# Nanobody design against a Streptomyces TusA-related sulfurtransferase

The target was a TusA-related sulfurtransferase from Streptomyces, and the sequence used may cover only one domain of the protein.

Target sequence: MSAEPHADRAVHALIDAGGEPWSRVRPLLERRCQELPAASLIELHSSDPQVCEAVPGWCAGRGGVVTAHEERDGAALFWIRTPSARSEES

The binder was a nanobody (VHH) of 125 residues, numbered sequentially along its chain rather than by an antibody scheme.

Starting sequence: EVQLVESGGGLVEAGGSLRLSCVASGLTFSKYSMAWFRQVPGQEREFVSHISISGIFAYYADSVKGRFTISRDNAKNAMYLQMNELKPDDTAVYYCAAAESLTDYPYGPGGPYFWGQGTQVTVSS

The site on the target took in a strand running from H12 to D16, the loop after it (A17, G18, E20) and a helix bearing R24, V25, L28 and R32. It extended over further strand residues (E43, H45, E70, R72 and A75 to L77) and the loop residues S47 and D73.

All structures and binding effects described here were computed, and none was measured. Each round mutated the best design so far, called the reference, and was compared with it. The first reference was the starting design, which the model could not place on the target with confidence.

## The binder's CDR loops

Round 1 combined S to G at position 33, in CDR1, with L to H at position 102, in CDR3. According to the structural model, the pair left binding essentially unaffected. The mutations removed a small hydroxyl side chain and exchanged an aliphatic one for a polar ring, but neither design had a reliable pose from which to read contacts. Neither mutation was kept.

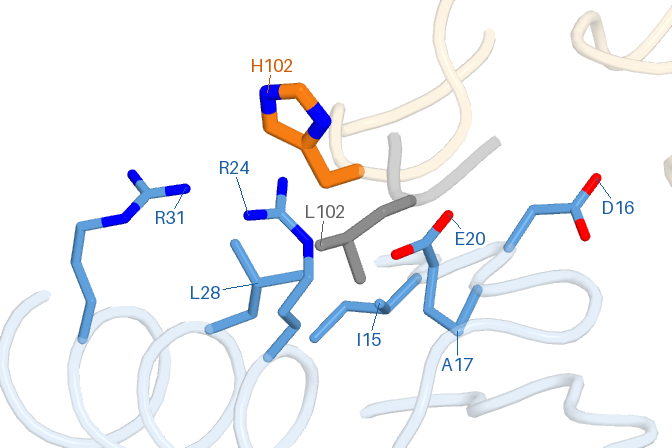
L to H at binder position 102 near target D16, A17, E20, R24 and L28, with the old side chain gray, the new one orange and target residues blue. Throughout, dashed lines are the polar contacts of just the one model drawn; only those that persist from model to model count as bonds in the text.

In round 2, S to R at position 101 in CDR3 was predicted to leave the nanobody about as good a binder as the reference. Arginine offered a long, positively charged side chain to a site containing acidic residues, yet the placement stayed uncertain and no salt bridge could be assigned. Serine stayed.

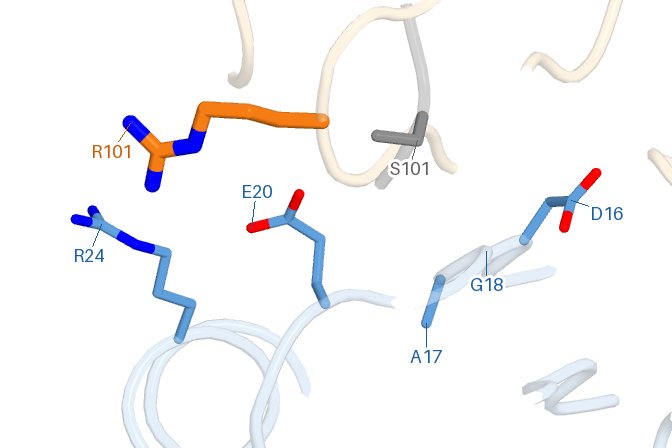
S to R at binder position 101, with target D16, A17, G18, E20 and R24.

Round 3 placed I to L at position 56, in CDR2, into the reference, and this left modelled binding about where it was. The new L56 lay against target R72, whereas isoleucine had no dependable placement for comparison. That contact brought no clear gain, and the mutation was set aside.

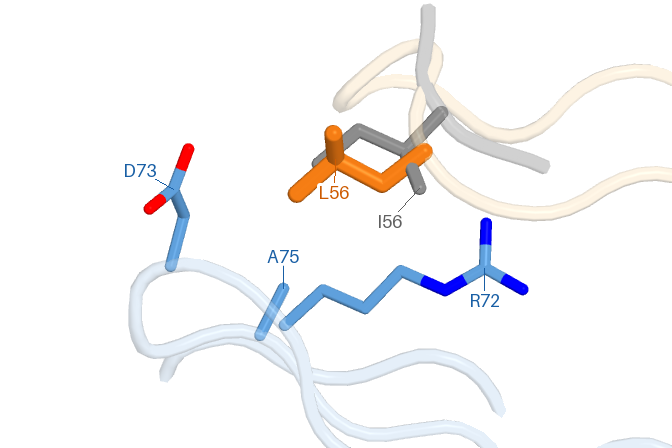
I to L at binder position 56, with target R72, D73 and A75.

In round 4, predicted binding after S to G at position 52, also in CDR2, was on par with that of the reference. Glycine removed the side chain and allowed the backbone more freedom, but the pose was unresolved with either residue. The starting design remained the reference.

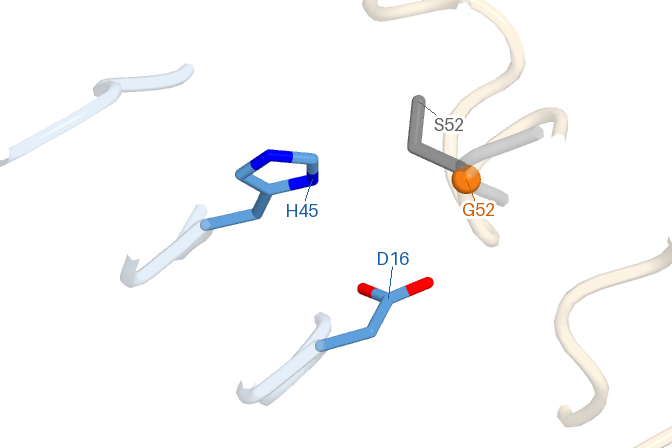
S to G at binder position 52, with target D16 and H45.

Round 5 paired F to N at position 57, in CDR2, with L to T at position 102, a probable impairment by the model's estimate. Both mutations replaced hydrophobic side chains with smaller polar ones, so the loss of nonpolar surface may have mattered. With no trustworthy pose before or after, contacts could not explain the result or divide it between the positions. Both were dropped.

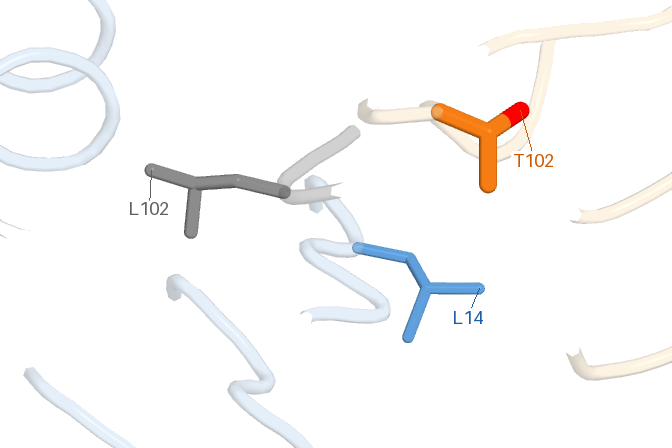
L to T at binder position 102, with target L14 drawn and the old binder superimposed on the new pose.

Round 6 tried S to P at position 101, which increased binding according to the structural model. The nanobody now took up a defined pose, with P101 resting against E20 in the target's loop. Proline's ring restricts the backbone, so it may have held CDR3 in a shape suited to this surface, something neither serine nor arginine would enforce. The P101 design became the reference.

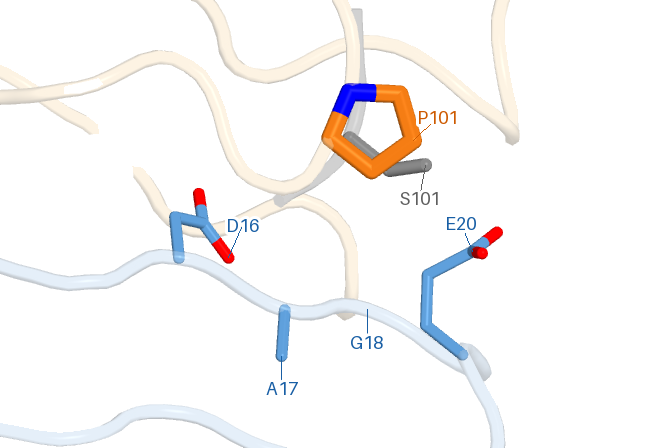
S to P at binder position 101, with target D16, A17, G18 and E20.

## CDR2 and the target surface from D16 to R72

In round 7, I to V at position 56 was predicted to give a binder about equal to the reference. I56 had made a backbone hydrogen bond to target R72 and touched R72, D73 and A75. The shorter valine kept the bond and the packing on R72 and A75, losing only D73. That contact therefore seemed dispensable, though without a gain isoleucine was retained.

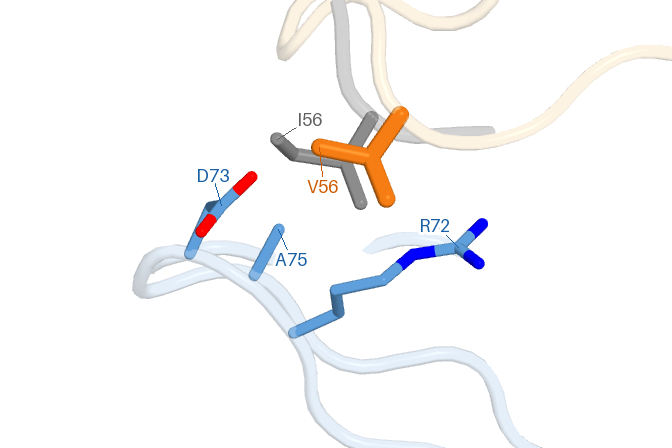
I to V at binder position 56, with target R72, D73 and A75.

Round 8 introduced F to L at position 57, which shifted predicted binding unfavorably. F57 had spread across target H45, E70, R72, A75, A76 and L77, and with leucine the pose was no longer reliable. A flat aromatic ring can cover both small nonpolar residues and the aliphatic stems of charged ones. Leucine is also hydrophobic, so the result suggested that the ring's size and shape mattered here. F57 was kept.

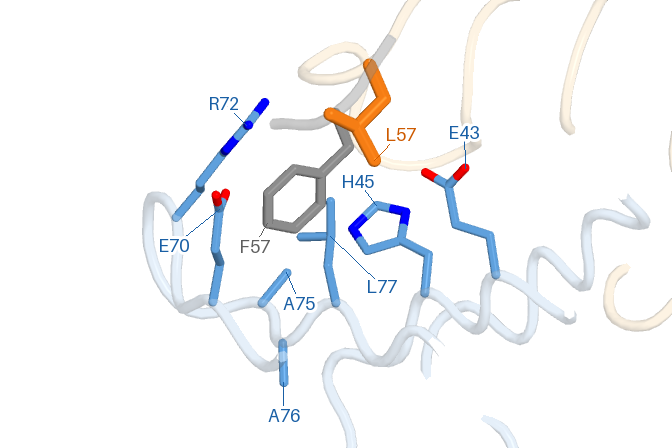
F to L at binder position 57, with target E43, H45, E70, R72, A75, A76 and L77.

In round 9, computed binding after I to Y at position 53, in CDR2, together with P to N at position 101 was worse than that of the reference. I53 had hydrogen-bonded through its backbone to target D16 and nestled against D16 and G18, while P101 had touched E20. The double mutant could not be placed with confidence. Tyrosine may have crowded the target's loop, or asparagine may have loosened CDR3, but this round could not separate the two. Neither was carried forward.

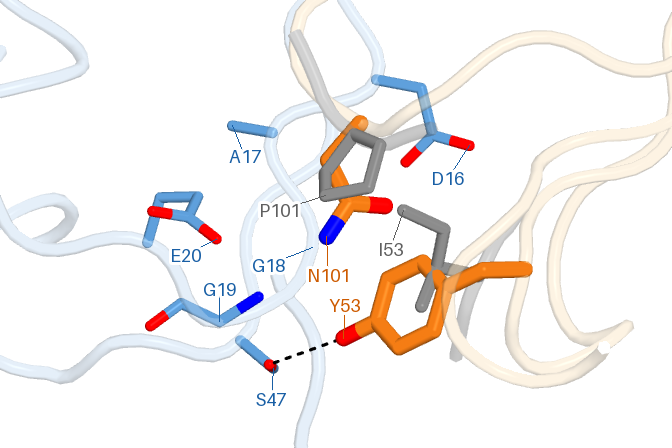
I to Y at binder position 53 and P to N at position 101, with target D16, A17, G18, G19, E20 and S47.

Round 10 tested I to V at position 53, which the model rated a probable wash. Valine preserved the backbone bond to target D16 and the packing on D16 and G18, although binder S33 lost its own hydrogen bond to D16. A slightly smaller branched side chain appeared to serve about as well here. The reference kept isoleucine.

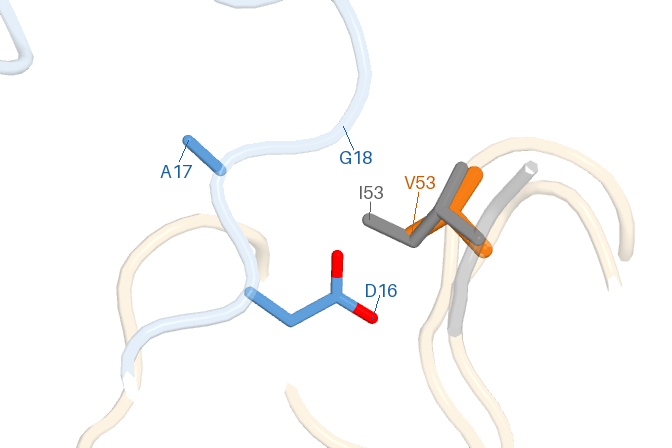
I to V at binder position 53, with target D16, A17 and G18.

Round 11 combined S to R at position 52 with F to V at position 57, and according to the structural model binding decreased sharply. S52 had sat against target H45, which also bordered the broad patch under F57. After the mutations, no dependable pose remained. Losing the ring fitted the result with leucine in round 8, but a bulky arginine in place of serine could also have contributed. Both were discarded.

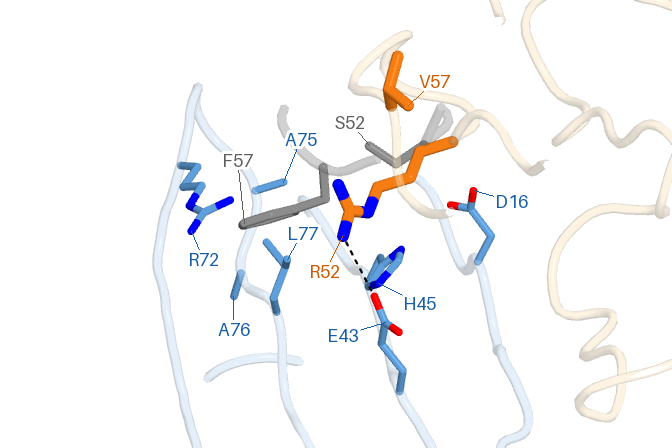
S to R at binder position 52 and F to V at position 57, with target D16, E43, H45, R72, A75, A76 and L77.

## CDR3 and the target's strand, loop and helix

In round 12, Y to W at position 105 in CDR3 was predicted to leave binding much the same. Y105 had touched target L14 and D16, while tryptophan touched only L14. The larger ring thus reached no new partner, and giving up the D16 contact carried no evident cost. Tyrosine remained.

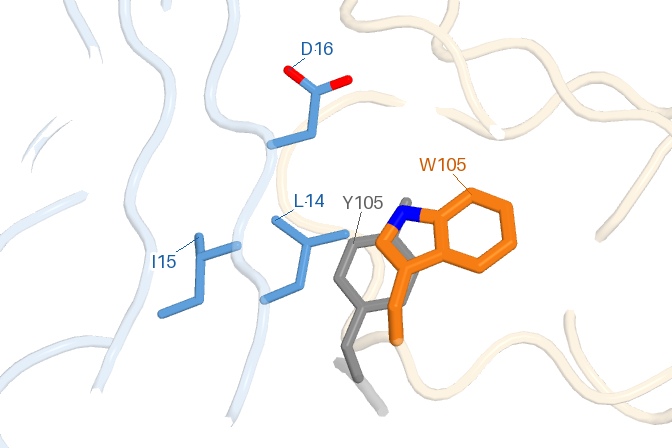
Y to W at binder position 105, with target L14, I15 and D16.

Round 13 put P to K at position 101 into the reference and moved predicted binding in an unfavorable direction. Proline's contact with target E20 gave way to an uncertain pose. Lysine might in principle have paired with E20 or D16, but like arginine in round 2 it produced no defined interface. Backbone shape seemed to count for more than complementary charge, and proline stayed.

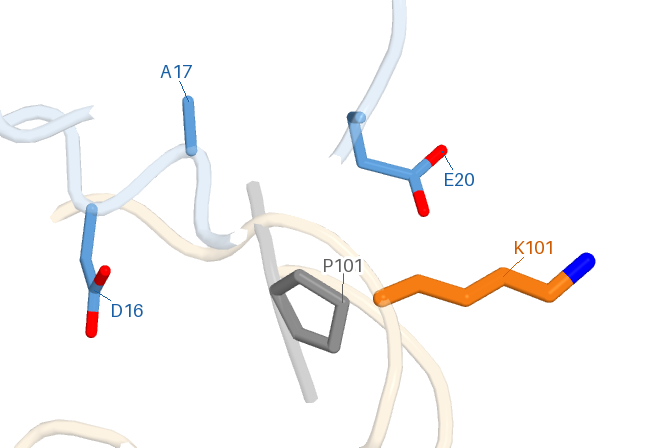
P to K at binder position 101, with target D16, A17 and E20.

In round 14, modelled binding after P to L at position 106, in CDR3, was far better than that of the reference. P106 had made no consistent contact, whereas leucine packed against target H12 and L14. Binder D104 also gained contacts with A13 and L14 and a hydrogen bond to the L14 backbone, while Y105 largely withdrew from L14.

Leucine probably helped by reaching nonpolar surface on the strand, and removing the proline may have let the neighboring residues settle along it. A residue that had seemed useful at position 101 was thus apparently a limitation at 106. L106 was carried into the new reference.

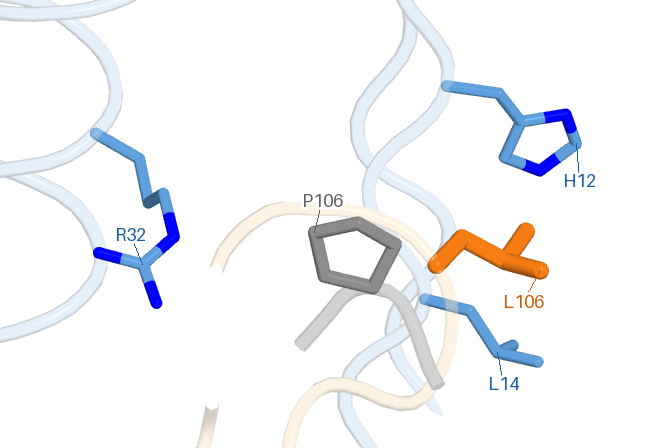
P to L at binder position 106, with target H12, L14 and R32.

Round 15 tried P to N at position 101 on its own, and the model pointed to a large impairment. P101 had still rested on target E20, and with asparagine the nanobody lost its defined placement even with L106 present. This isolated one of the mutations from round 9, though in a different reference, and strengthened the inference that proline organized the loop. It was not kept.

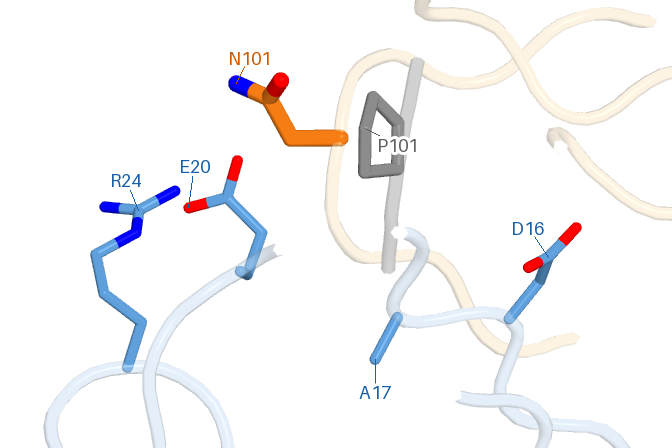
P to N at binder position 101, with target D16, A17, E20 and R24.

Round 16 paired L to W at position 102 with Y to I at position 107, both in CDR3. According to the structural model, they greatly decreased binding. L102 had formed a main-chain hydrogen bond with the backbone of target D16 and fitted among A17, E20, R24 and L28. Tryptophan kept the bond and the contacts with A17 and L28, but lost E20 and R24.

Y107 had reached target V11, A13, R32 and L36, of which isoleucine retained only A13, and binder D104 stopped packing on L14. Both mutated positions gave up contact with the helix, a plausible cause of the decline, but their shares could not be separated. The reference was unchanged.

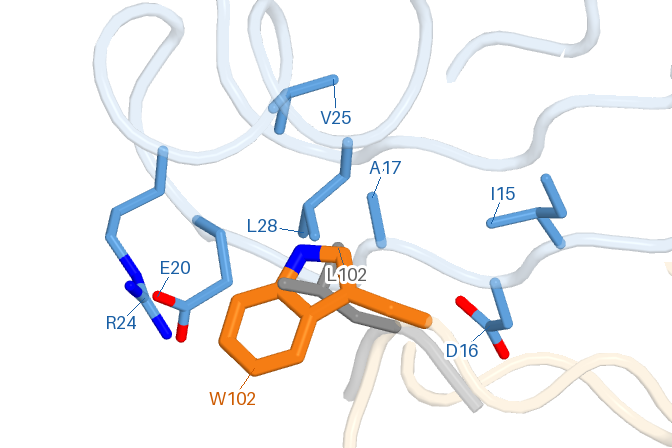
L to W at binder position 102, with target I15, D16, A17, E20, R24, V25 and L28.

In round 17, Y to I at position 105 with G to A at position 111, both in CDR3, was predicted to make a better binder than the reference. Y105 had only grazed target L14, whereas I105 packed against it and formed a hydrogen bond between the two backbones. Position 111 had no lasting target contact with either residue. Elsewhere, binder D104 lost packing on L14, and Y107 lost it on V11 and A13.

Isoleucine favors an extended backbone, which could suit pairing with the target's strand, while alanine might have stiffened the loop. Neither was tested alone, so the gain belonged to the pair, and both were kept.

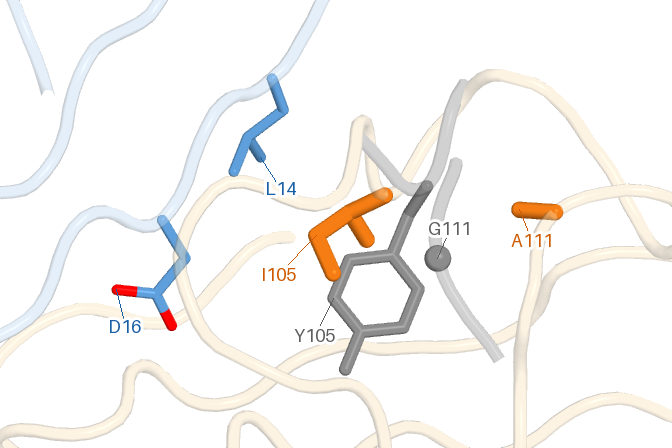
Y to I at binder position 105 and G to A at position 111, with target L14 and D16.

## The assembled interface

The best design overall came from round 17. It carried S to P at position 101, Y to I at position 105, P to L at position 106 and G to A at position 111. It was predicted to bind far better than the starting design, with a confidently modelled interface.

Final sequence: EVQLVESGGGLVEAGGSLRLSCVASGLTFSKYSMAWFRQVPGQEREFVSHISISGIFAYYADSVKGRFTISRDNAKNAMYLQMNELKPDDTAVYYCAAAEPLTDILYGPGAPYFWGQGTQVTVSS

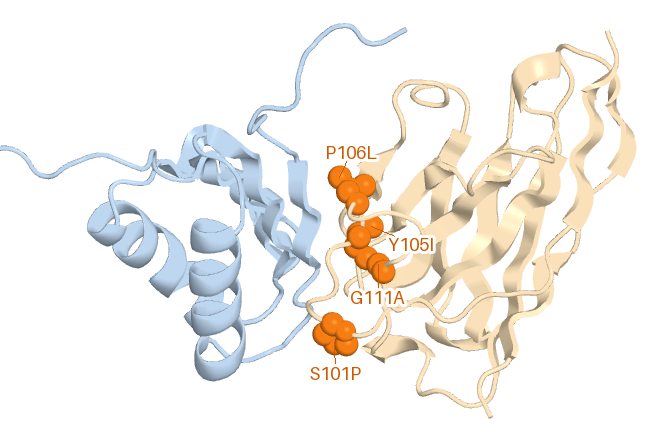
The whole final complex, with the target pale blue, the binder pale orange and side chains that differ from the start shown as orange spheres.

## What the predictions favored for this target

The predictions favored a CDR3 laid along the target's strand from H12 to D16. Binder L102 and I105 paired their backbones with target D16 and L14, and leucine at 106 covered H12 and L14. Binder D104 touched A13 and I15, hydrogen-bonded to the L14 backbone and formed a salt bridge with R32. Proline was preferred at 101 beside target E20, and leucine at 102 reached R24 and L28 on the helix.

In CDR2, the model favored an aromatic ring at 57 over the target patch from E70 to L77. Medium-sized aliphatic residues suited 53 and 56, where valine was tolerated and the backbone bonded to target D16 and R72, respectively. Binder S33 and H50 supplied hydrogen bonds to target D16, Y59 supplied one to H12, and the small S52 sat against H45. The individual worth of these supporting contacts, like that of the D104 salt bridge, was not established.

The clearest things to avoid, by these predictions, were replacing the proline at 101, shrinking F57 to an aliphatic residue and leaving proline at 106. Larger side chains at 52, 53 and 102 and a smaller one at 107 also warranted caution, although they were only tried alongside other mutations.